The target is a zinc ribbon domain-containing protein from an unclassified Spiroplasma, possibly a single domain of it.

Target sequence: MSDGNKNYKKCQSCALAINNDKNRGTNEDGTLSAKYCWHCYKNGQFTQPNINCDEMQQISFSFFKKQHPIKAFFFRKSYFKAIAKLSRWMDKNK

Starting nanobody, numbered sequentially along the chain: QVQLQESGGGLVQAGGSLRLSCAASGNENGREVRGWYRQAPGKERELVAGIPWSGRALYADSVKGRFTISRDNAKNTVYLQMNSLKPEDTAVYYCAVFRYTEDNPFDNNDYWGQGTQVTVSS

Predicted complex (target, then binder):
């Protein structure tokens, strides 16, 4: 169930842009996720529930590097830190 | 807001040289990276060169030794000196500004010029 008052611009798992509804994942009730992209989240569940933050950092960065090689080269450390700050990886209730 | 003004493109024979310029206005003096990409017809946009505020520049392997990126921070301008030009260098060249913020490095705060055509005849 999405937070009705907050829609994120970036997937809170992998940072894919989700301001375009085509990229949003789905909640259990079939509505679009406010937080997660379709790669990461379907029917209210993460598609890779056991992946850790380090693994997601590598996957996400590999796609980012293809699209933005200059930014990737100069901002790699900042990118990794930013992935770790996404709400999926900051959830302390696990 | 950043506005970018590119100049220096044109037609040149193989082996020749061109110097591209990219003046920026409205830049903040924060960890900005400036760069050049190019796109040839039928191909995807590719990296040419990038330069941080301070430190070493980055070059694509295909241009190393032939192209030099430099910046004049007082004029807020970056240059791309292109020597030993080949027909394969023919493309639209785009300058860009890439801003970093720790709060939101994912924001699409990139600014792009409109592009300048470089055509290298054989």

All structures and effects on binding are computational predictions, not measurements.

## Candidate 1: positions 33, 58 and 98

Our model estimates that Val33→Pro, Leu58→Asp and Phe98→Ala together diminish binding. In the starting nanobody, Val33 (CDR1) rests on the target's Phe74 and Phe75, Leu58 (CDR2) on its Phe73 and Phe74, and Phe98 (CDR3) on its Ile70 and Lys71. The candidate has no reliable pose. Disturbing so much nonpolar packing is a plausible cause, though no single change can be blamed. The starting design remains the parent sequence, on which the next candidate is built.

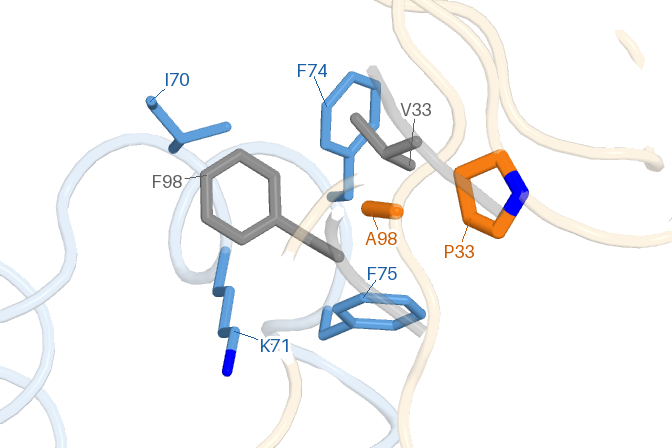
Phe98→Ala and Val33→Pro beside target Ile70, Lys71, Phe74 and Phe75, with old side chains gray, new ones orange and target residues blue. These views use one predicted model apiece and draw its polar contacts as dashes; the description keeps to bonds found in a majority of the models.

## Candidate 2: positions 103 and 106

Asp103→Gly with Phe106→Trp, both in CDR3, is expected to strengthen the complex. Asp103 has no lasting contact, whereas the Gly103 backbone hydrogen-bonds to target Lys10, as does the binder's Asn104.

Phe106 lies against target Lys10, Ala15, Tyr79, Ala82 and Ile83. Trp106 settles instead among Ala15, Leu16, Phe63, Phe64, Gln67 and His68, hydrogen-bonding to Tyr79 and the Ala15 backbone. Its broad ring and NH donor seem suited to this partly polar site, but the two changes share the credit. Both are carried forward.

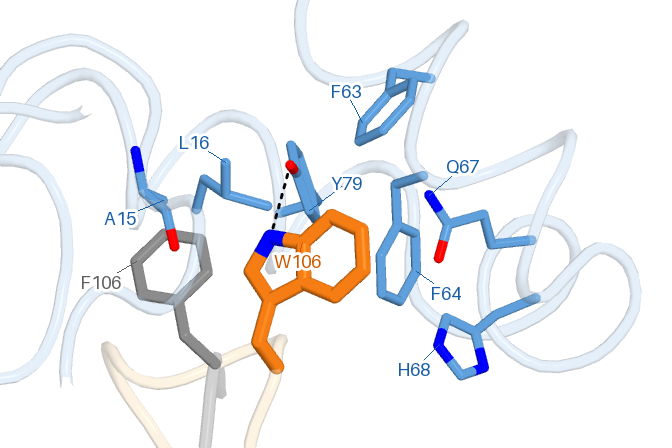
Phe106→Trp with target Ala15, Leu16, Phe63, Phe64, Gln67, His68 and Tyr79.

## Candidate 3: position 52

Following Pro52→Asn in CDR2, the target is predicted to be bound about as well as by the parent sequence. Pro52 has no persistent contact in this parent, while Asn52 meets target Phe74. The binder's Arg56 also reaches target Phe73, and framework residues Tyr37 and Leu47 reach target Pro69. The added contacts bring no clear benefit, and the change is not kept.

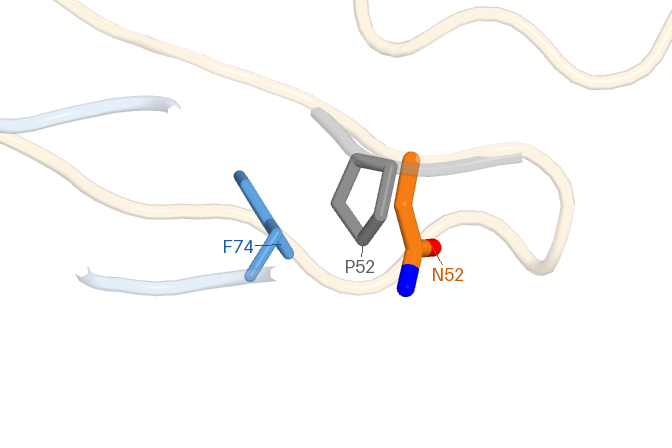
Pro52→Asn near target Phe74, with the old binder laid onto the new pose.

## Candidate 4: position 33

The Val33→Leu variant outperforms the parent sequence in predicted binding. Leucine keeps valine's contacts with target Phe74 and Phe75 and extends to Ile70 and Lys71. The longer hydrocarbon probably fills this nonpolar patch more completely. Elsewhere, the binder's Tyr37 gains target Pro69 and its Tyr100 gains target Phe64. Leu33 joins the parent sequence.

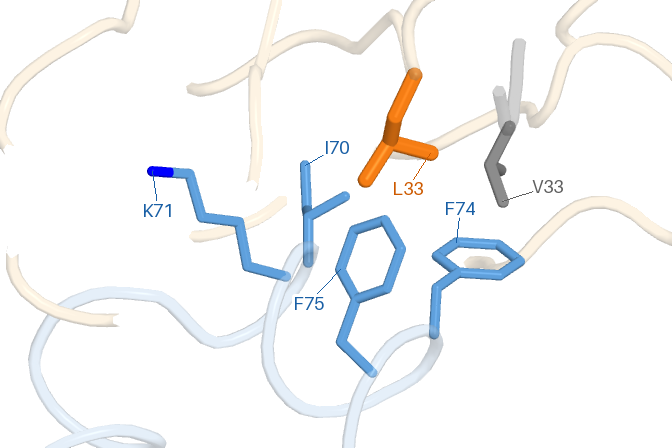
Val33→Leu with target Ile70, Lys71, Phe74 and Phe75.

## Candidate 5: position 106

By our model's estimate, Trp106→His greatly diminishes binding. Histidine preserves the hydrogen bond to target Tyr79 and the packing on Ala15 and Phe64, but no longer reaches Leu16, Ala17, Phe63 or His68. The binder's Pro105 also loses target Phe64. The hydrogen bond alone appears insufficient without the large ring surface, and Trp106 stays.

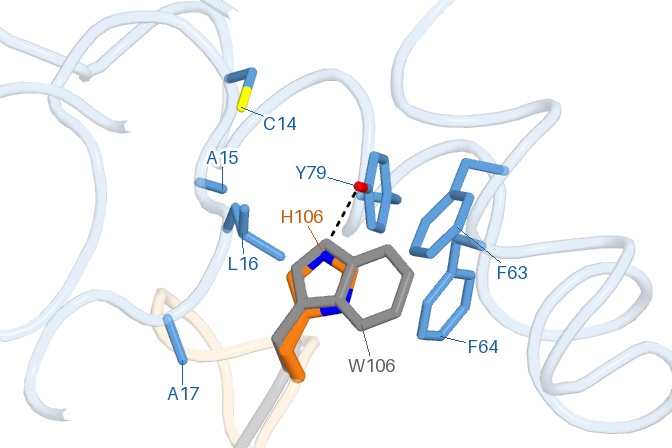
Trp106→His with target Ala15, Leu16, Ala17, Phe63, Phe64 and Tyr79.

## Candidate 6: positions 57, 100 and 106

Ala57→Thr, Tyr100→Trp and Trp106→Gly are together expected to weaken the complex. Thr57 in CDR2 only grazes target Phe74, where alanine has no regular contact. In CDR3, Trp100 packs against target Phe75, Ser78 and Tyr79 but lacks tyrosine's Phe64 contact and hydrogen bond to the Tyr79 backbone. Gly106 all but vacates the tryptophan site, a likely cost given the histidine result. None of the changes is kept.

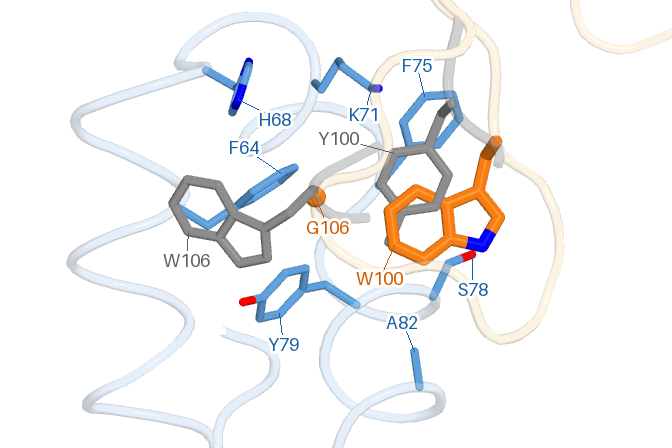
Trp106→Gly and Tyr100→Trp with target Phe64, His68, Phe75, Ser78 and Tyr79.

## Candidate 7: position 33

After Leu33→Glu, the target is predicted to be bound far less well than by the parent sequence. Glutamate leaves target Phe74 and Phe75, lying against His68 and Ile70 and hydrogen-bonding to the backbone of Ile70 and Lys71. The binder's Leu58 loses target Ile70, and its Tyr100 loses target Phe64 and the bond to Tyr79. A carboxylate probably suits this nonpolar patch poorly, so Leu33 stays.

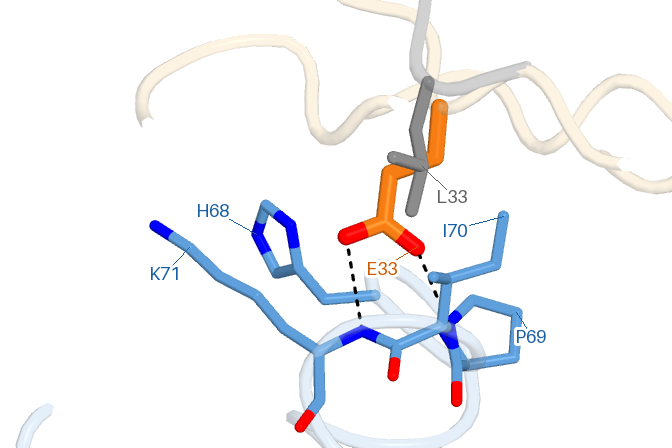
Leu33→Glu near target His68, Pro69, Ile70 and Lys71, with the old binder laid onto the new pose.

## Candidate 8: positions 33 and 109

The variant combining Leu33→Glu and Asn109→Val falls far below the parent sequence in predicted binding. The nanobody adopts a different pose, with Glu33 again beside target His68 and Ile70 and away from Phe74 and Phe75. Neither residue at CDR3 position 109 holds a contact with the target. Valine offers no evident rescue of the glutamate, and both changes are dropped.

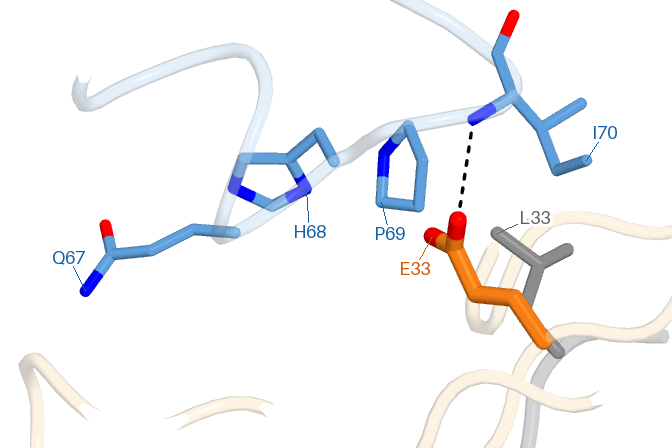
Leu33→Glu near target Gln67, His68, Pro69 and Ile70, with the old binder laid onto the new pose.

## Candidate 9: position 50

Our model estimates that Gly50→Asn in CDR2 sharply reduces binding. Glycine sits just within reach of target Ile70 and Phe74. With asparagine there is no dependable pose, so contacts cannot show what causes the loss. Gly50 is retained.

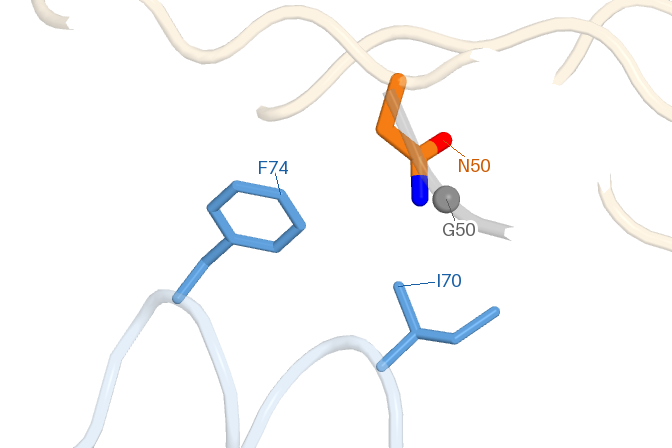
Gly50→Asn with target Ile70 and Phe74.

## Candidate 10: position 103

Gly103→Glu is expected to make the complex stronger. Both residues hydrogen-bond to target Lys10 through their backbone, and the differences lie nearby. The binder's Tyr100 and Glu102 gain hydrogen bonds to target Ser78, and Glu102 packs on Lys81. Meanwhile, the binder's Asn104 loses its bond to Lys10 and Pro105 leaves Phe64. Replacing flexible glycine may favor a loop shape that fits the target helix better. Glu103 is carried forward.

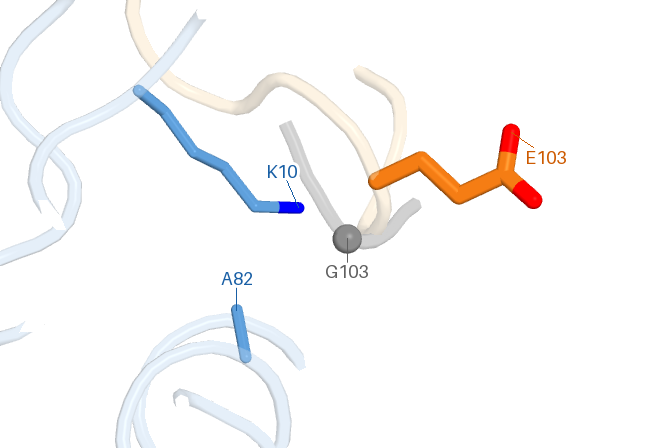
Gly103→Glu with target Lys10 and Ala82.

## Candidate 11: positions 50, 100 and 110

With Gly50→Arg, Tyr100→Val and Asp110→Asn, the target is predicted to be bound much more weakly than by the parent sequence. No trustworthy pose emerges. Valine lacks the ring and hydroxyl with which Tyr100 engages target Phe64, Phe75, Ser78 and Tyr79. Asparagine cannot form the salt bridge from Asp110 in CDR3 to target Lys71, and arginine adds bulk and charge near target Ile70. Any of these could contribute, and the parent sequence stands.

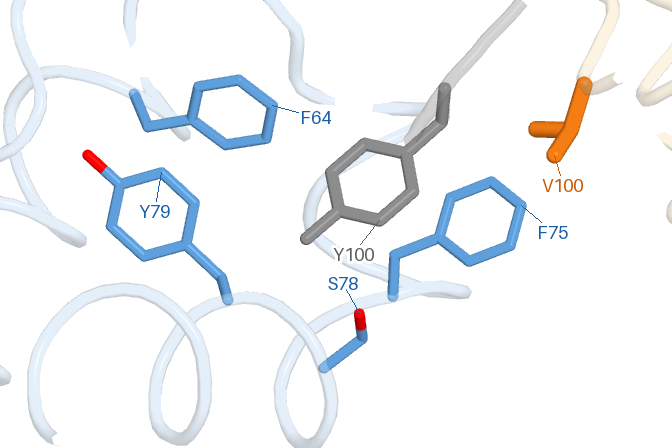
Tyr100→Val near target Phe64, Phe75, Ser78 and Tyr79, with the variant laid onto the earlier design's pose.

## Candidate 12: positions 33 and 105

The Leu33→Ala, Pro105→His variant underperforms the parent sequence by a wide margin in predicted binding. Alanine keeps target Phe74 but falls short of Ile70 and Lys71. In CDR3, His105 retains proline's contact with target Tyr79 and adds Ala15, but the binder's Tyr100 and Glu102 lose their bonds to target Ser78. Thinner packing and a less constrained loop are both possible causes. Neither change is kept.

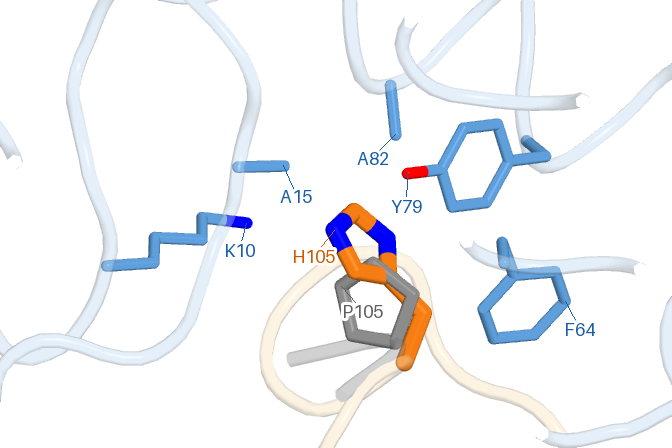
Pro105→His with target Lys10, Ala15, Phe64, Tyr79 and Ala82.

## Candidate 13: positions 52, 98 and 104

Our model estimates that Pro52→Asn, Phe98→Leu and Asn104→Tyr jointly boost binding. Asn52 meets target Phe74, as proline does in this parent, and Leu98 preserves phenylalanine's packing on target Ile70 and Lys71. Where Asn104 only brushes target Lys10, Tyr104 lies against both Lys9 and Lys10. The binder's Arg56 gains target Phe73 and Phe74, while its Tyr37 loses Pro69.

Aromatic rings pair well with lysine side chains, making Tyr104 a plausible contributor, although its effect is not isolated. All three changes enter the parent sequence.

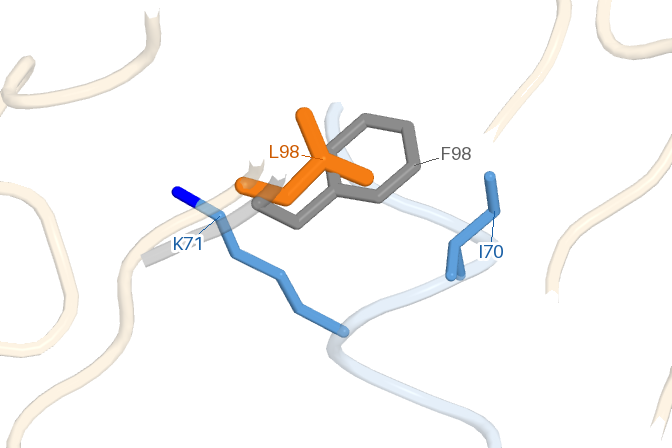
Phe98→Leu with target Ile70 and Lys71.

## Candidate 14: position 50

Gly50→Asp is expected to leave the strength of the complex about unchanged. Aspartate packs on target Ile70 and Phe74, which glycine scarcely reaches, but the binder's Leu33 and Tyr37 lose Ile70 and its Leu47 loses Pro69. Gains and losses may cancel. The contacts do not explain why aspartate is tolerated when similarly sized asparagine, in an earlier parent, is not. Gly50 stays.

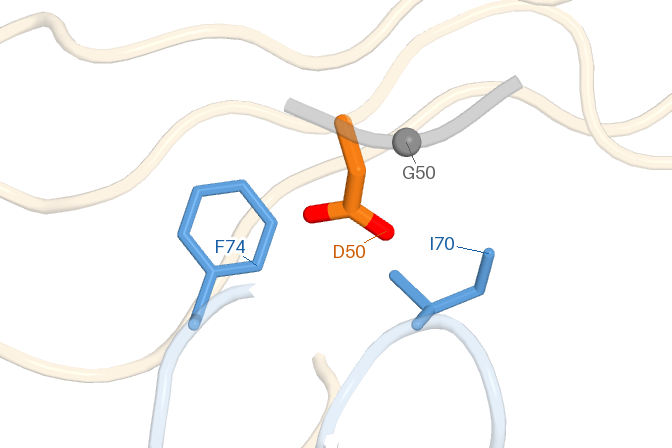
Gly50→Asp with target Ile70 and Phe74.

## Candidate 15: positions 33, 50 and 104

Following Leu33→Phe, Gly50→Arg and Tyr104→Phe, predicted binding is far poorer than with the parent sequence. The model finds no convincing pose. Phe33 and Arg50 both add bulk where the parent meets target Ile70 and Phe74, and may crowd that surface. Phe104 removes a hydroxyl from the ring beside target Lys9 and Lys10. The effects cannot be separated, and all are discarded.

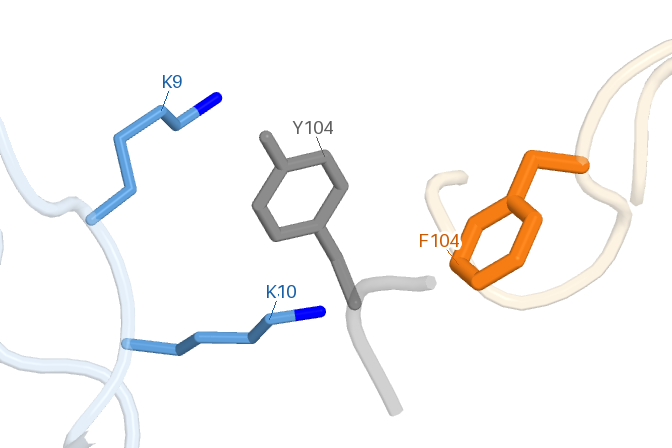
Tyr104→Phe near target Lys9 and Lys10, with the variant laid onto the earlier design's pose.

## Candidate 16: positions 101 and 106

The variant carrying Thr101→Asp and Trp106→Pro is predicted to bind far worse than the parent sequence. CDR3 position 101 has no sustained target contact before or after. Pro106 keeps target Phe64 and His68 and gains a backbone hydrogen bond to Lys71, but gives up Ala15, Leu16, Ala17, Phe63, Gln67 and the bond to Tyr79. The binder's Tyr100 and Glu102 also lose their hydrogen bonds to target Ser78. Removing tryptophan is the likelier cause, and neither change is kept.

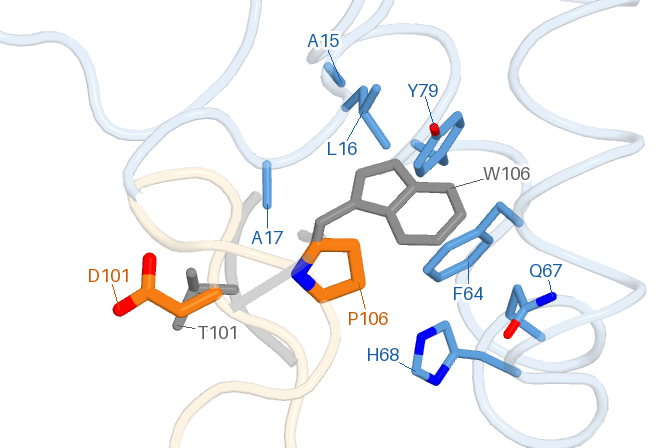
Trp106→Pro and Thr101→Asp with target Ala15, Leu16, Ala17, Phe64, Gln67, His68 and Tyr79.

## Candidate 17: positions 31, 33 and 98

By our model's estimate, Arg31→Tyr, Leu33→Asn and Leu98→Ile together make little difference to binding. Tyr31 in CDR1 loses arginine's faint contact with target Phe75. Asn33 keeps target Phe74 and Phe75 but not Ile70 or Lys71, both still covered by Ile98. The binder's Pro105 regains target Phe64. Position 33 thus appears to tolerate a neutral polar residue in this setting, though the other changes may compensate. The parent sequence is retained.

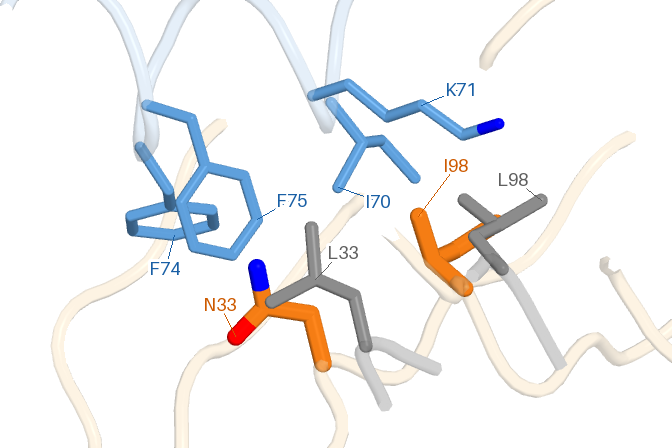
Leu33→Asn and Leu98→Ile with target Ile70, Lys71, Phe74 and Phe75.

## Candidate 18: position 50

Gly50→Arg alone is expected to weaken the complex severely. Arginine packs on target Ile70 but loses glycine's light touch on Phe74. The binder's Leu47 comes away from target Pro69 and Ile70, and its Leu33 from Lys71. The long, charged side chain probably displaces its neighbors, which may also contribute to the losses in candidates 11 and 15. Gly50 stays.

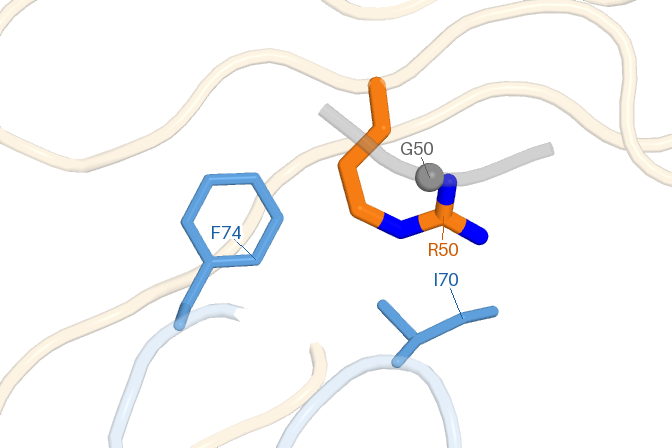
Gly50→Arg with target Ile70 and Phe74.

## What the predictions favor

Candidate 13 is the best design overall, with a confidently modelled interface and far better predicted binding than the start. Its net changes are Val33→Leu, Pro52→Asn, Phe98→Leu, Asp103→Glu, Asn104→Tyr and Phe106→Trp.

Final sequence: QVQLQESGGGLVQAGGSLRLSCAASGNENGRELRGWYRQAPGKERELVAGINWSGRALYADSVKGRFTISRDNAKNTVYLQMNSLKPEDTAVYYCAVLRYTEEYPWDNNDYWGQGTQVTVSS

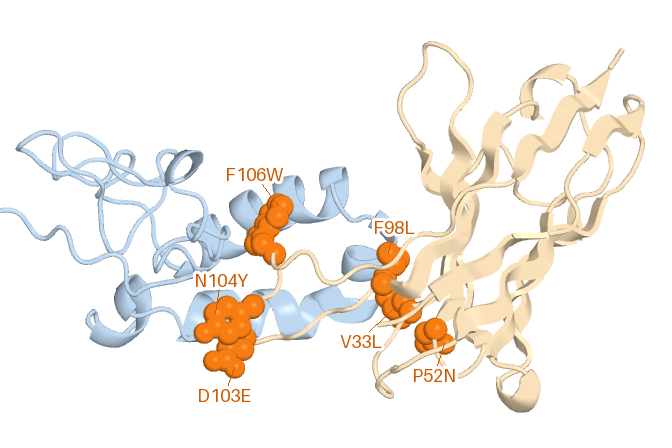
The final complex, with the target pale blue, the binder pale orange and side chains that differ from the start as orange spheres.

The predictions favor largely nonpolar cover for the target surface from Pro69 to Phe75. Leucine is the best-supported choice at binder position 33, and position 98 accepts phenylalanine, leucine or isoleucine in the combinations tried. The binder's Tyr37, Leu47, Asn52, Trp53, Arg56 and Leu58 complete this cover, with Asp110 forming a salt bridge to target Lys71.

In CDR3, they favor tryptophan at 106, spanning target Ala15 to Ala17, Phe63, Phe64, Gln67 and His68 while hydrogen-bonding to Tyr79. Tyr100 likewise combines ring packing with hydrogen bonds, to target Ser78 and the Tyr79 backbone, though it is never varied alone. Glutamate is preferred to glycine at 103, apparently helping Glu102 lie near target Ser78, Lys81 and Lys85. Tyr104 supplies a ring against target Lys9 and Lys10.

The predictions argue against replacing Trp106 with smaller residues, against glutamate at 33, and against arginine or asparagine at 50, where nothing tried improves on glycine.